Side-chain substitutions in a minibinder against a cyanobacterial DUF488 protein

A surface built mostly of loops poses a mixed chemical problem: aromatic rings favor burial, while the charged side chains and backbone groups beside them need polar partners to replace lost water. This site, on a DUF488 domain-containing protein from Cyanophyceae, combined those demands. All structures and effects on binding described here were computed, not measured.

Target sequence: MQTQSPQASIFTFGYGNRKNYDQFLEYLQNHEIDCVVDVRHTPRAWTRKWYGQQIQNLCSEHDVEYYSEPALGNTSGSKNWIPPNLAQADQALQDLAKKIQSCRVLLLCSELDHHKCHRTEVAEQLMKLTGSEIHHCC

Starting binder, 94 residues: QSLRERKIERLARLIRKTAIQQAKEVAPEDITEQNVKEFIKAFNPDELQVFLKKLLEDGEMDVDLIIKKKEGGKEKEVELELDIKISKEELNNQ

This is the structural model for those sequences.
């Protein structure tokens, strides 16, 4: 009898002005996230807890992979994705899609509402490359 | 000067003012407009706009200010946990 591979899925999450990691860690656990992909052009935040290095350390403590993908960042300030460099963004998407073929991946950025963030378009392009479903955090 | 630079200068003054009031462990002369502006400029331009919008909407934001100062010939980072608040009059002057 053939066992099924874990279903690959793309999740999105925005930390907004959250004061602690509780909702982030709960989301990682509830959805069995294998890796977090930080799609900020600069993995910084207004509080240190959401710096890329702190998120990497946190993910490591919970056996979750962390990748910073600045090429998948946004320069527009809106949901309209304008990457810093189009060719580099395309290459980063191709490389990322290969890395996450069978992973439950979380795309992370700052905006709480996915409708206002470029991560939605990044997720859609990854879905086209991988066939994975998209789930947005509320 | 640009609209963006004016916003950075106004925010830097607000953050510096707050830091001097709240962070008693650091001398006021070590919290300069210059090193606060350097902190702000390290963010993506789009993140500044999102921050200012949320500050105006919520009236309050947490900021971990990181400034650099020299001690004994070495550069040292100092982190100050700040609660940035904006008054109704400061909102109206935006």

Each step made one substitution in the baseline, the best design up to that point. Substitutions always refer to the binder.

Step 1. D46Y replaced a helix 3 aspartate that hydrogen-bonded to the backbone of target G77. The target was predicted to be bound about as well as by the baseline, which stayed. Tyrosine lay against target G77 and S78 without the hydrogen bond, so added surface may have offset the lost polar contact.

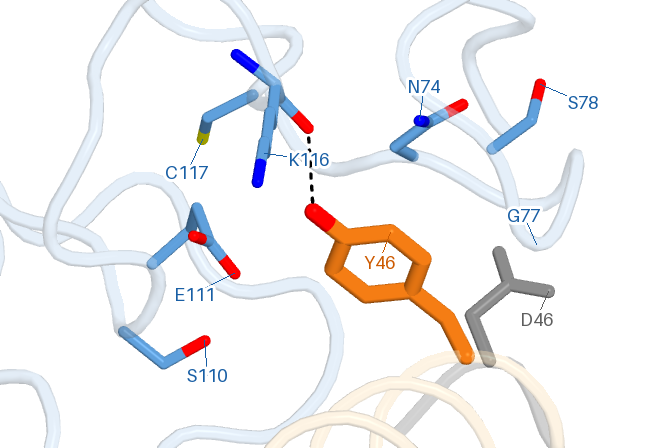
D46Y near target G77 and S78, with the old side chain gray, the new one orange and target residues blue. Only one of the repeated predictions is pictured each time, with dashes for its possible hydrogen bonds; only those that persist from model to model count as bonds in the text.

Step 2. E79D shortened a strand 2 glutamate that formed a salt bridge with target R48. The variant was modelled as a weaker binder and was dropped. It could not be placed reliably on the target; aspartate keeps the charge but may lack the reach.

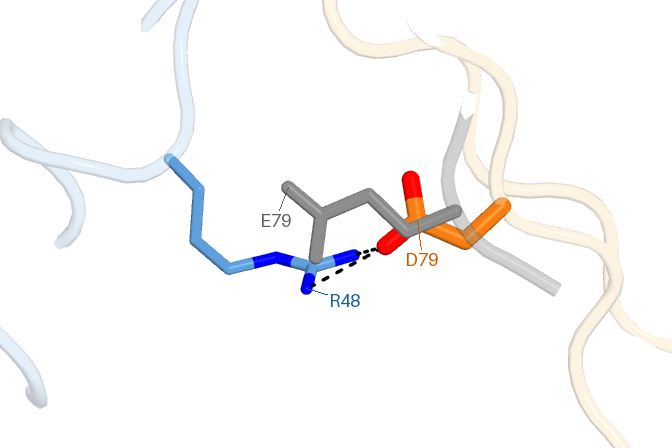
E79D beside target R48.

Step 3. D64E lengthened a strand 1 aspartate that shared a backbone hydrogen bond with target W46, touched target T47 and hydrogen-bonded to the backbone of target R48. In silico, affinity fell, and the baseline stood. No dependable binding geometry emerged, leaving the cause unclear.

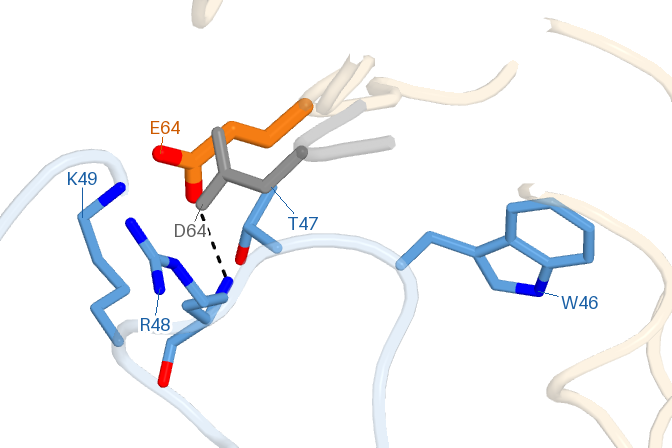
D64E with target W46, T47 and R48.

Step 4. F43I changed a loop phenylalanine resting against target R44, A45 and W46. Against the baseline, the variant was predicted to bind far more tightly, and it became the new baseline. Isoleucine retained target A45 and W46, while binder N44 gained a backbone hydrogen bond with target R44 and contact with target R40, and binder E47 reached target A45. The smaller, branched side chain probably let the loop settle closer, outweighing a lost hydrogen bond between binder D58 and target N17.

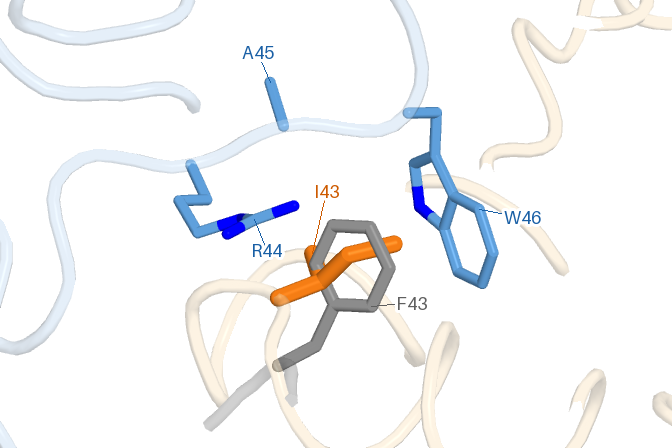
F43I with target R44, A45 and W46.

Step 5. I66S put a small polar residue in place of a strand 1 isoleucine lying against target Y51. The computed result was poorer binding, and it was not kept. Serine only grazed target R48. Although binder D64 gained a salt bridge with that arginine, this apparently did not repay the lost nonpolar contact.

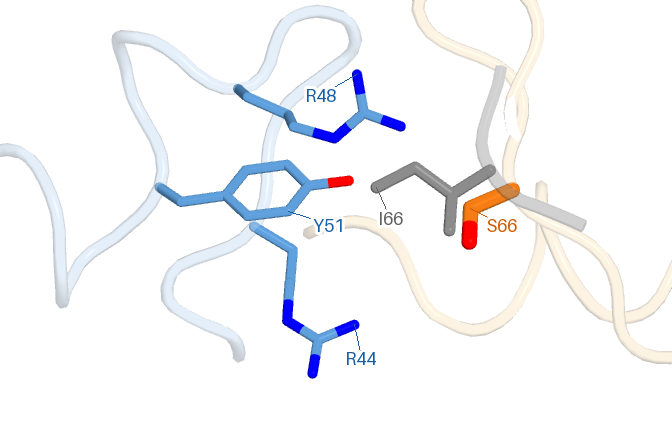
I66S near target R48 and Y51.

Step 6. D64K reversed the charge of the aspartate that ran alongside target W46, T47 and R48. The target was predicted to be bound far more weakly, so the baseline remained. The complex had no trustworthy arrangement. Lysine plausibly repelled target R48 and could not accept a hydrogen bond from its backbone.

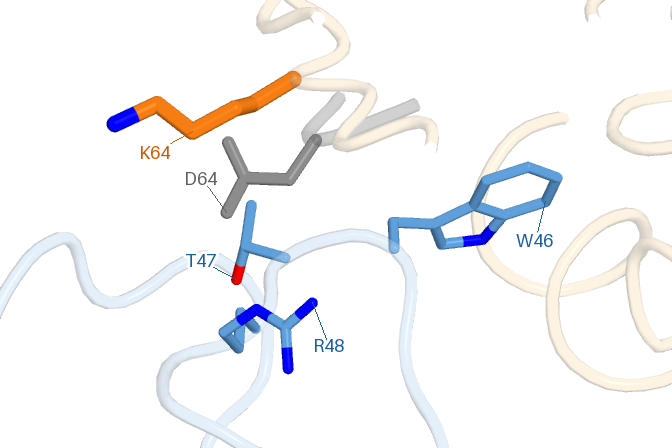
D64K laid onto the earlier design's pose, with target W46, T47 and R48.

Step 7. E47Y replaced a helix 3 glutamate that hydrogen-bonded to target Y15, contacted target A45 and W46, and bonded to the latter through its backbone. The variant was modelled as a much weaker binder and was discarded. Tyrosine touched target S110 instead, and binder N44 lost its hydrogen bonds to the backbone of target H41 and T42. The bulky ring seems to have disrupted a connected polar network.

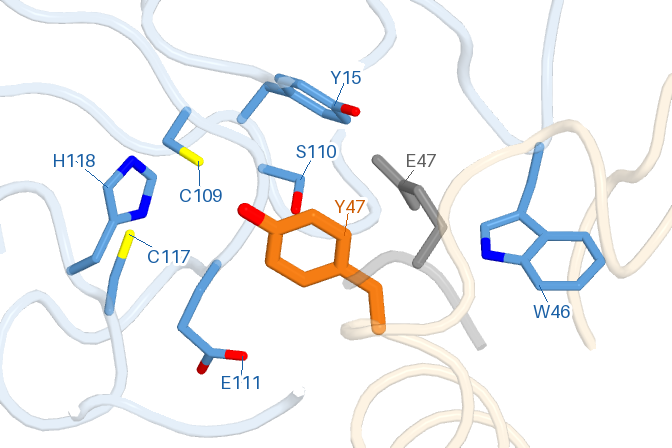
E47Y among target Y15, W46 and S110.

Step 8. F51M exchanged a helix 3 phenylalanine that contacted target W46 for a flexible hydrophobic chain. In silico, affinity dropped sharply, and phenylalanine stayed. The variant's position on the target was uncertain, but the result suggested that the tryptophan needed a rigid aromatic partner here.

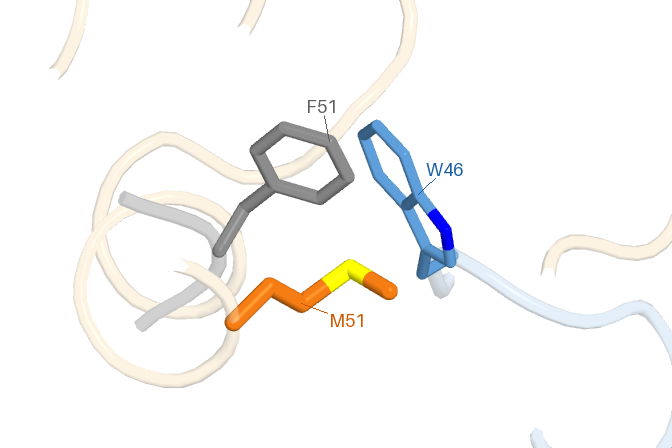
F51M beside target W46.

Step 9. K53S removed a helix 3 lysine that formed a salt bridge with target E111 but lay close to target K116. Relative to the baseline, predicted binding was tighter, and the substitution was carried forward. Serine only brushed target K116, while binder I43, V50 and M61 gained contacts with target R44, E111 and N17, respectively. Relief of repulsion and closer packing were probably worth more than the salt bridge.

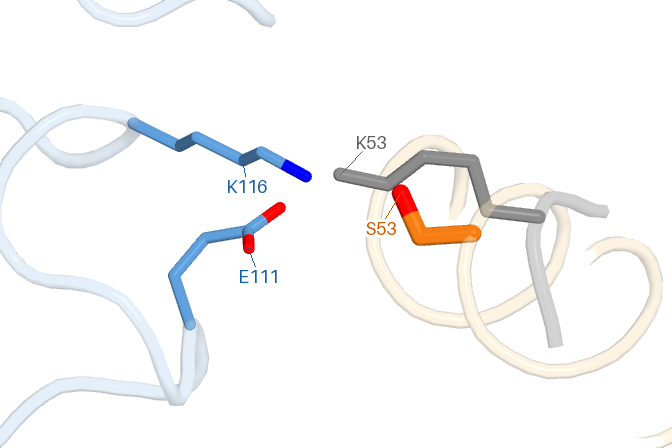
K53S near target E111 and K116.

Step 10. I43V trimmed a carbon from the loop isoleucine, then touching target R44, A45 and W46. The calculation indicated poorer binding, and isoleucine was retained. Valine no longer reached target R44, binder N44 lost its backbone hydrogen bond to that residue, and binder I15 left target W46. Valine was probably too small to seat the loop.

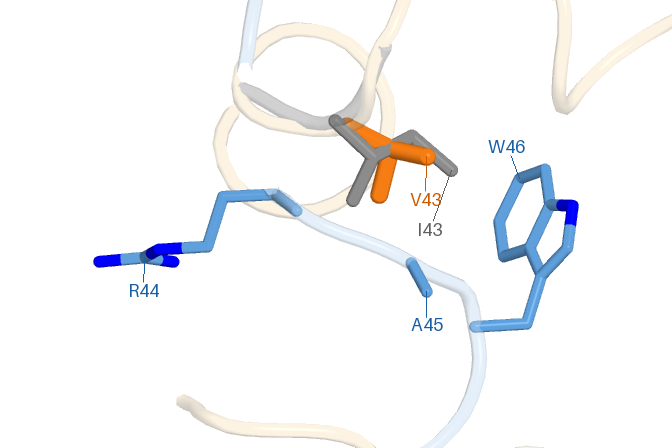
I43V with target R44, A45 and W46.

Step 11. I43G removed the whole side chain from the same contact with target R44, A45 and W46. The target was expected to be bound far less well, and the baseline was unchanged. Glycine made only marginal contact with target R44, and the interactions of binder I15 and N44 lost with valine disappeared again. The series suggested an optimum in size and shape near isoleucine.

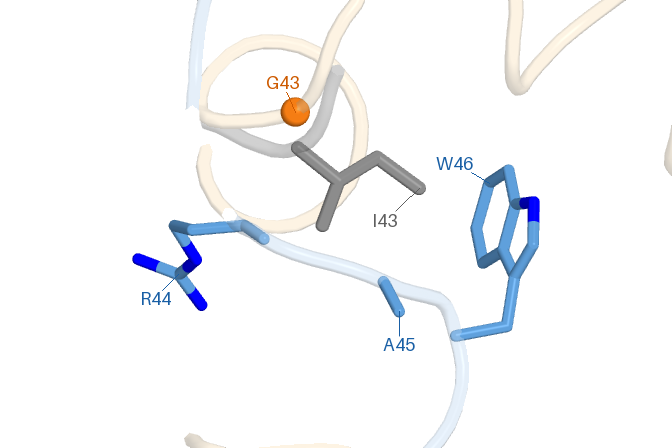
I43G with target R44, A45 and W46.

Step 12. Q49K added positive charge at a helix 3 glutamine that just skimmed target G77 and E111. The variant was essentially no different in modelled binding and was not adopted. Lysine formed a salt bridge with target E111 and a hydrogen bond to the backbone of target K116. The cost of desolvating and ordering it may have cancelled these gains.

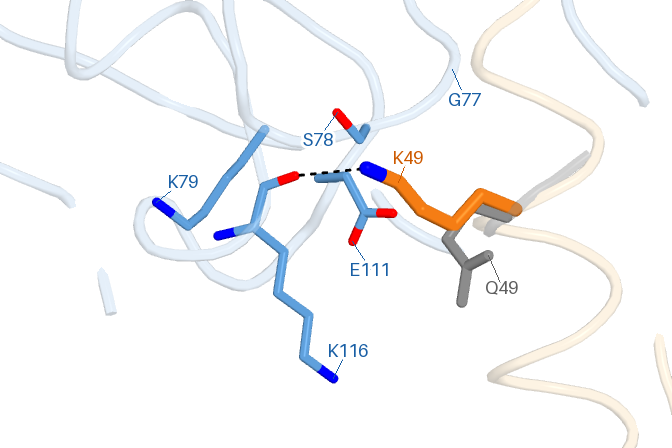
Q49K near target G77, E111 and K116.

Step 13. N44D placed a charge on a loop asparagine that touched target R40 and hydrogen-bonded to the backbone of target H41, T42 and R44. In silico, affinity rose, and the variant became the baseline. Aspartate preserved those interactions and added packing against target T42, while binder D46 gained a hydrogen bond to target N74. A carboxylate likely suited the backbone amides and nearby arginines better than a neutral amide did.

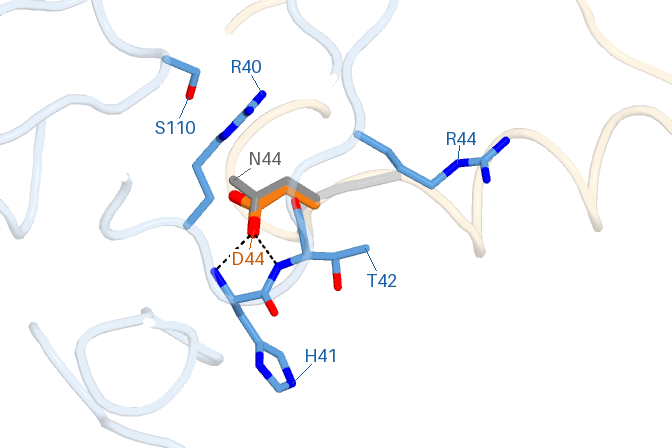
N44D with target R40, H41, T42 and R44.

Step 14. S53N enlarged a helix 3 serine that by then had no persistent target contact. Variant and baseline were predicted to bind about equally, so serine stayed. Asparagine lightly touched target E111 and K116, consistent with either small neutral residue avoiding the drawbacks of lysine.

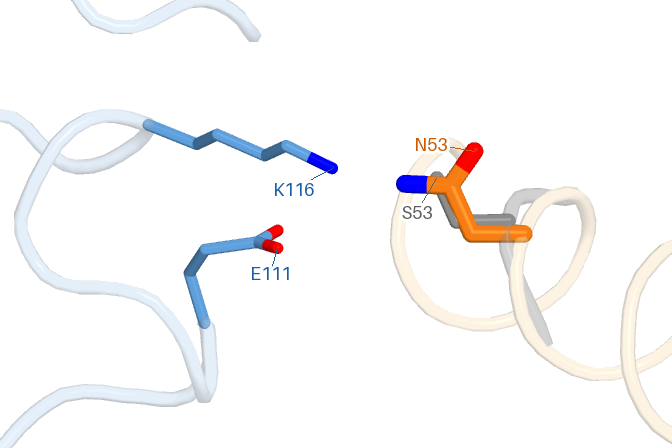
S53N near target E111 and K116.

Step 15. Q49D put negative charge at the glutamine on the fringe of target G77 and E111. Computed binding was effectively unaffected, and the baseline was kept. Aspartate only grazed target G77. Tolerance of both charges suggested that this position contributed little.

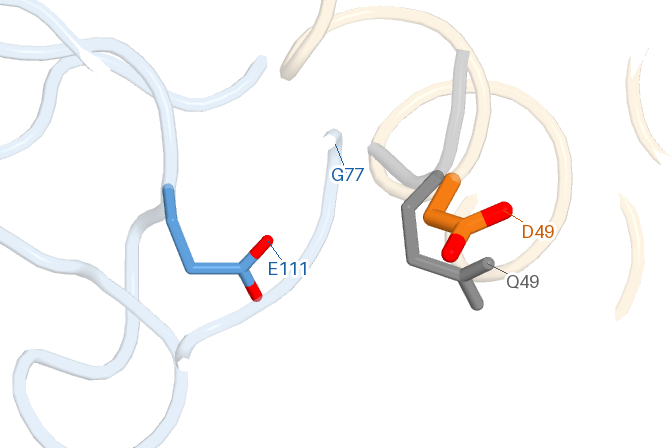
Q49D near target G77 and E111.

Step 16. D64P introduced proline where aspartate hydrogen-bonded to the backbone of target W46 and R48. The target was predicted to be bound much more weakly, and the substitution was rejected. Proline touched only target T47, while binder I40 lost its contact with target W46 and binder E47 its hydrogen bonds to it. With neither an amide hydrogen nor a carboxylate, proline probably could not secure this loop.

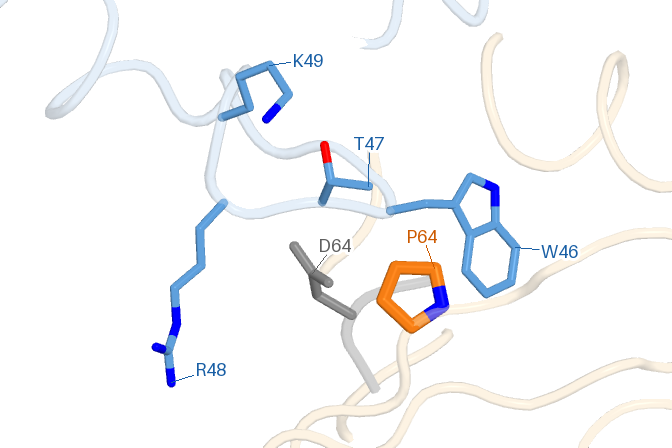
D64P with target W46, T47 and R48.

Step 17. K54E reversed the charge of a helix 3 lysine in slight contact with target N17. The variant was modelled as about equal to the baseline, which was retained. Glutamate lay more fully against that asparagine, whose neutral side chain presumably had little preference for either charge.

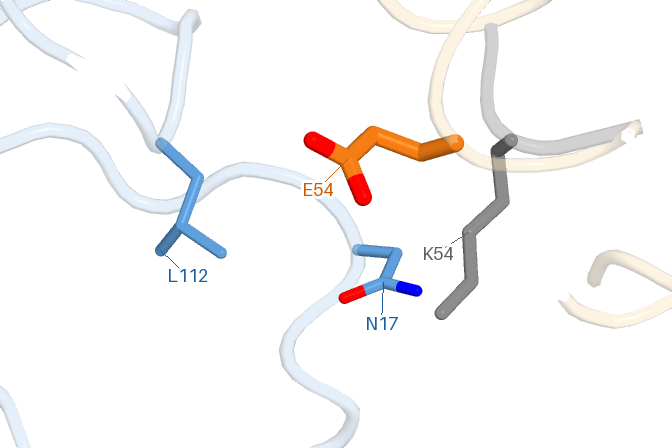
K54E beside target N17.

Step 18. D64E was tried again, now in a baseline carrying F43I+K53S+N44D, with aspartate still engaging target W46, T47 and R48. In silico, affinity was about unchanged, and aspartate stayed. Glutamate reproduced those contacts, although binder E79 lost its salt bridge with target R48. The contrast with step 3 suggested that the improved interface could accommodate a longer acid that the starting design could not.

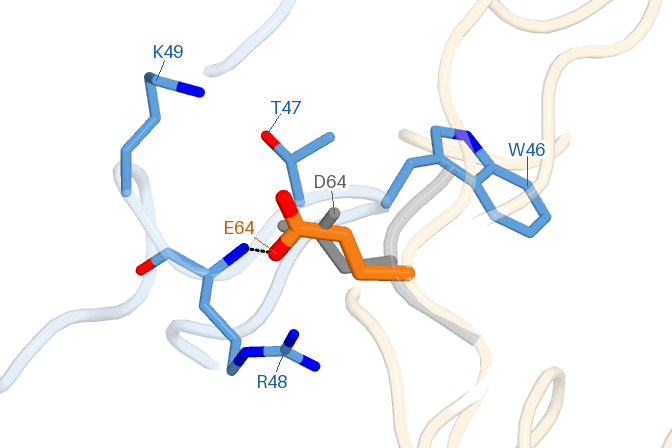
D64E with target W46, T47 and R48.

The best design overall was F43I+K53S+N44D, predicted to bind far better than the starting design and with a confidently modelled interface.

Final binder: QSLRERKIERLARLIRKTAIQQAKEVAPEDITEQNVKEFIKAIDPDELQVFLSKLLEDGEMDVDLIIKKKEGGKEKEVELELDIKISKEELNNQ

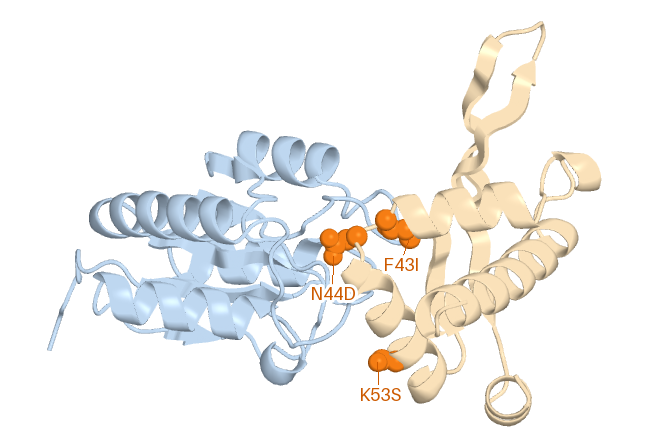
The final complex, with the target pale blue, the binder pale orange and side chains that differ from the start as orange spheres.

The predictions favored a hydrophobic enclosure for target W46, supplied by binder F39, I40, I43, F51, M61 and V63. Position 51 did better with an aromatic ring than with methionine, and position 43 did best with isoleucine. Nearby, binder I66 provided a nonpolar partner for target Y51.

Around this center, the models favored acidic binder residues: D44 against the target backbone at H41, T42 and R44, E47 bonding to target Y15 and W46, an acid at position 64 along the backbone of target W46 to R48, and glutamate at position 79 to reach target R48. Binder position 53 preferred a small neutral residue near target K116, whereas positions 49 and 54 tolerated either charge. The choices predicted to weaken binding, and so to be avoided, were lysine or proline at 64, tyrosine at 47, lysine at 53, and smaller replacements for I43, F51, I66 or E79.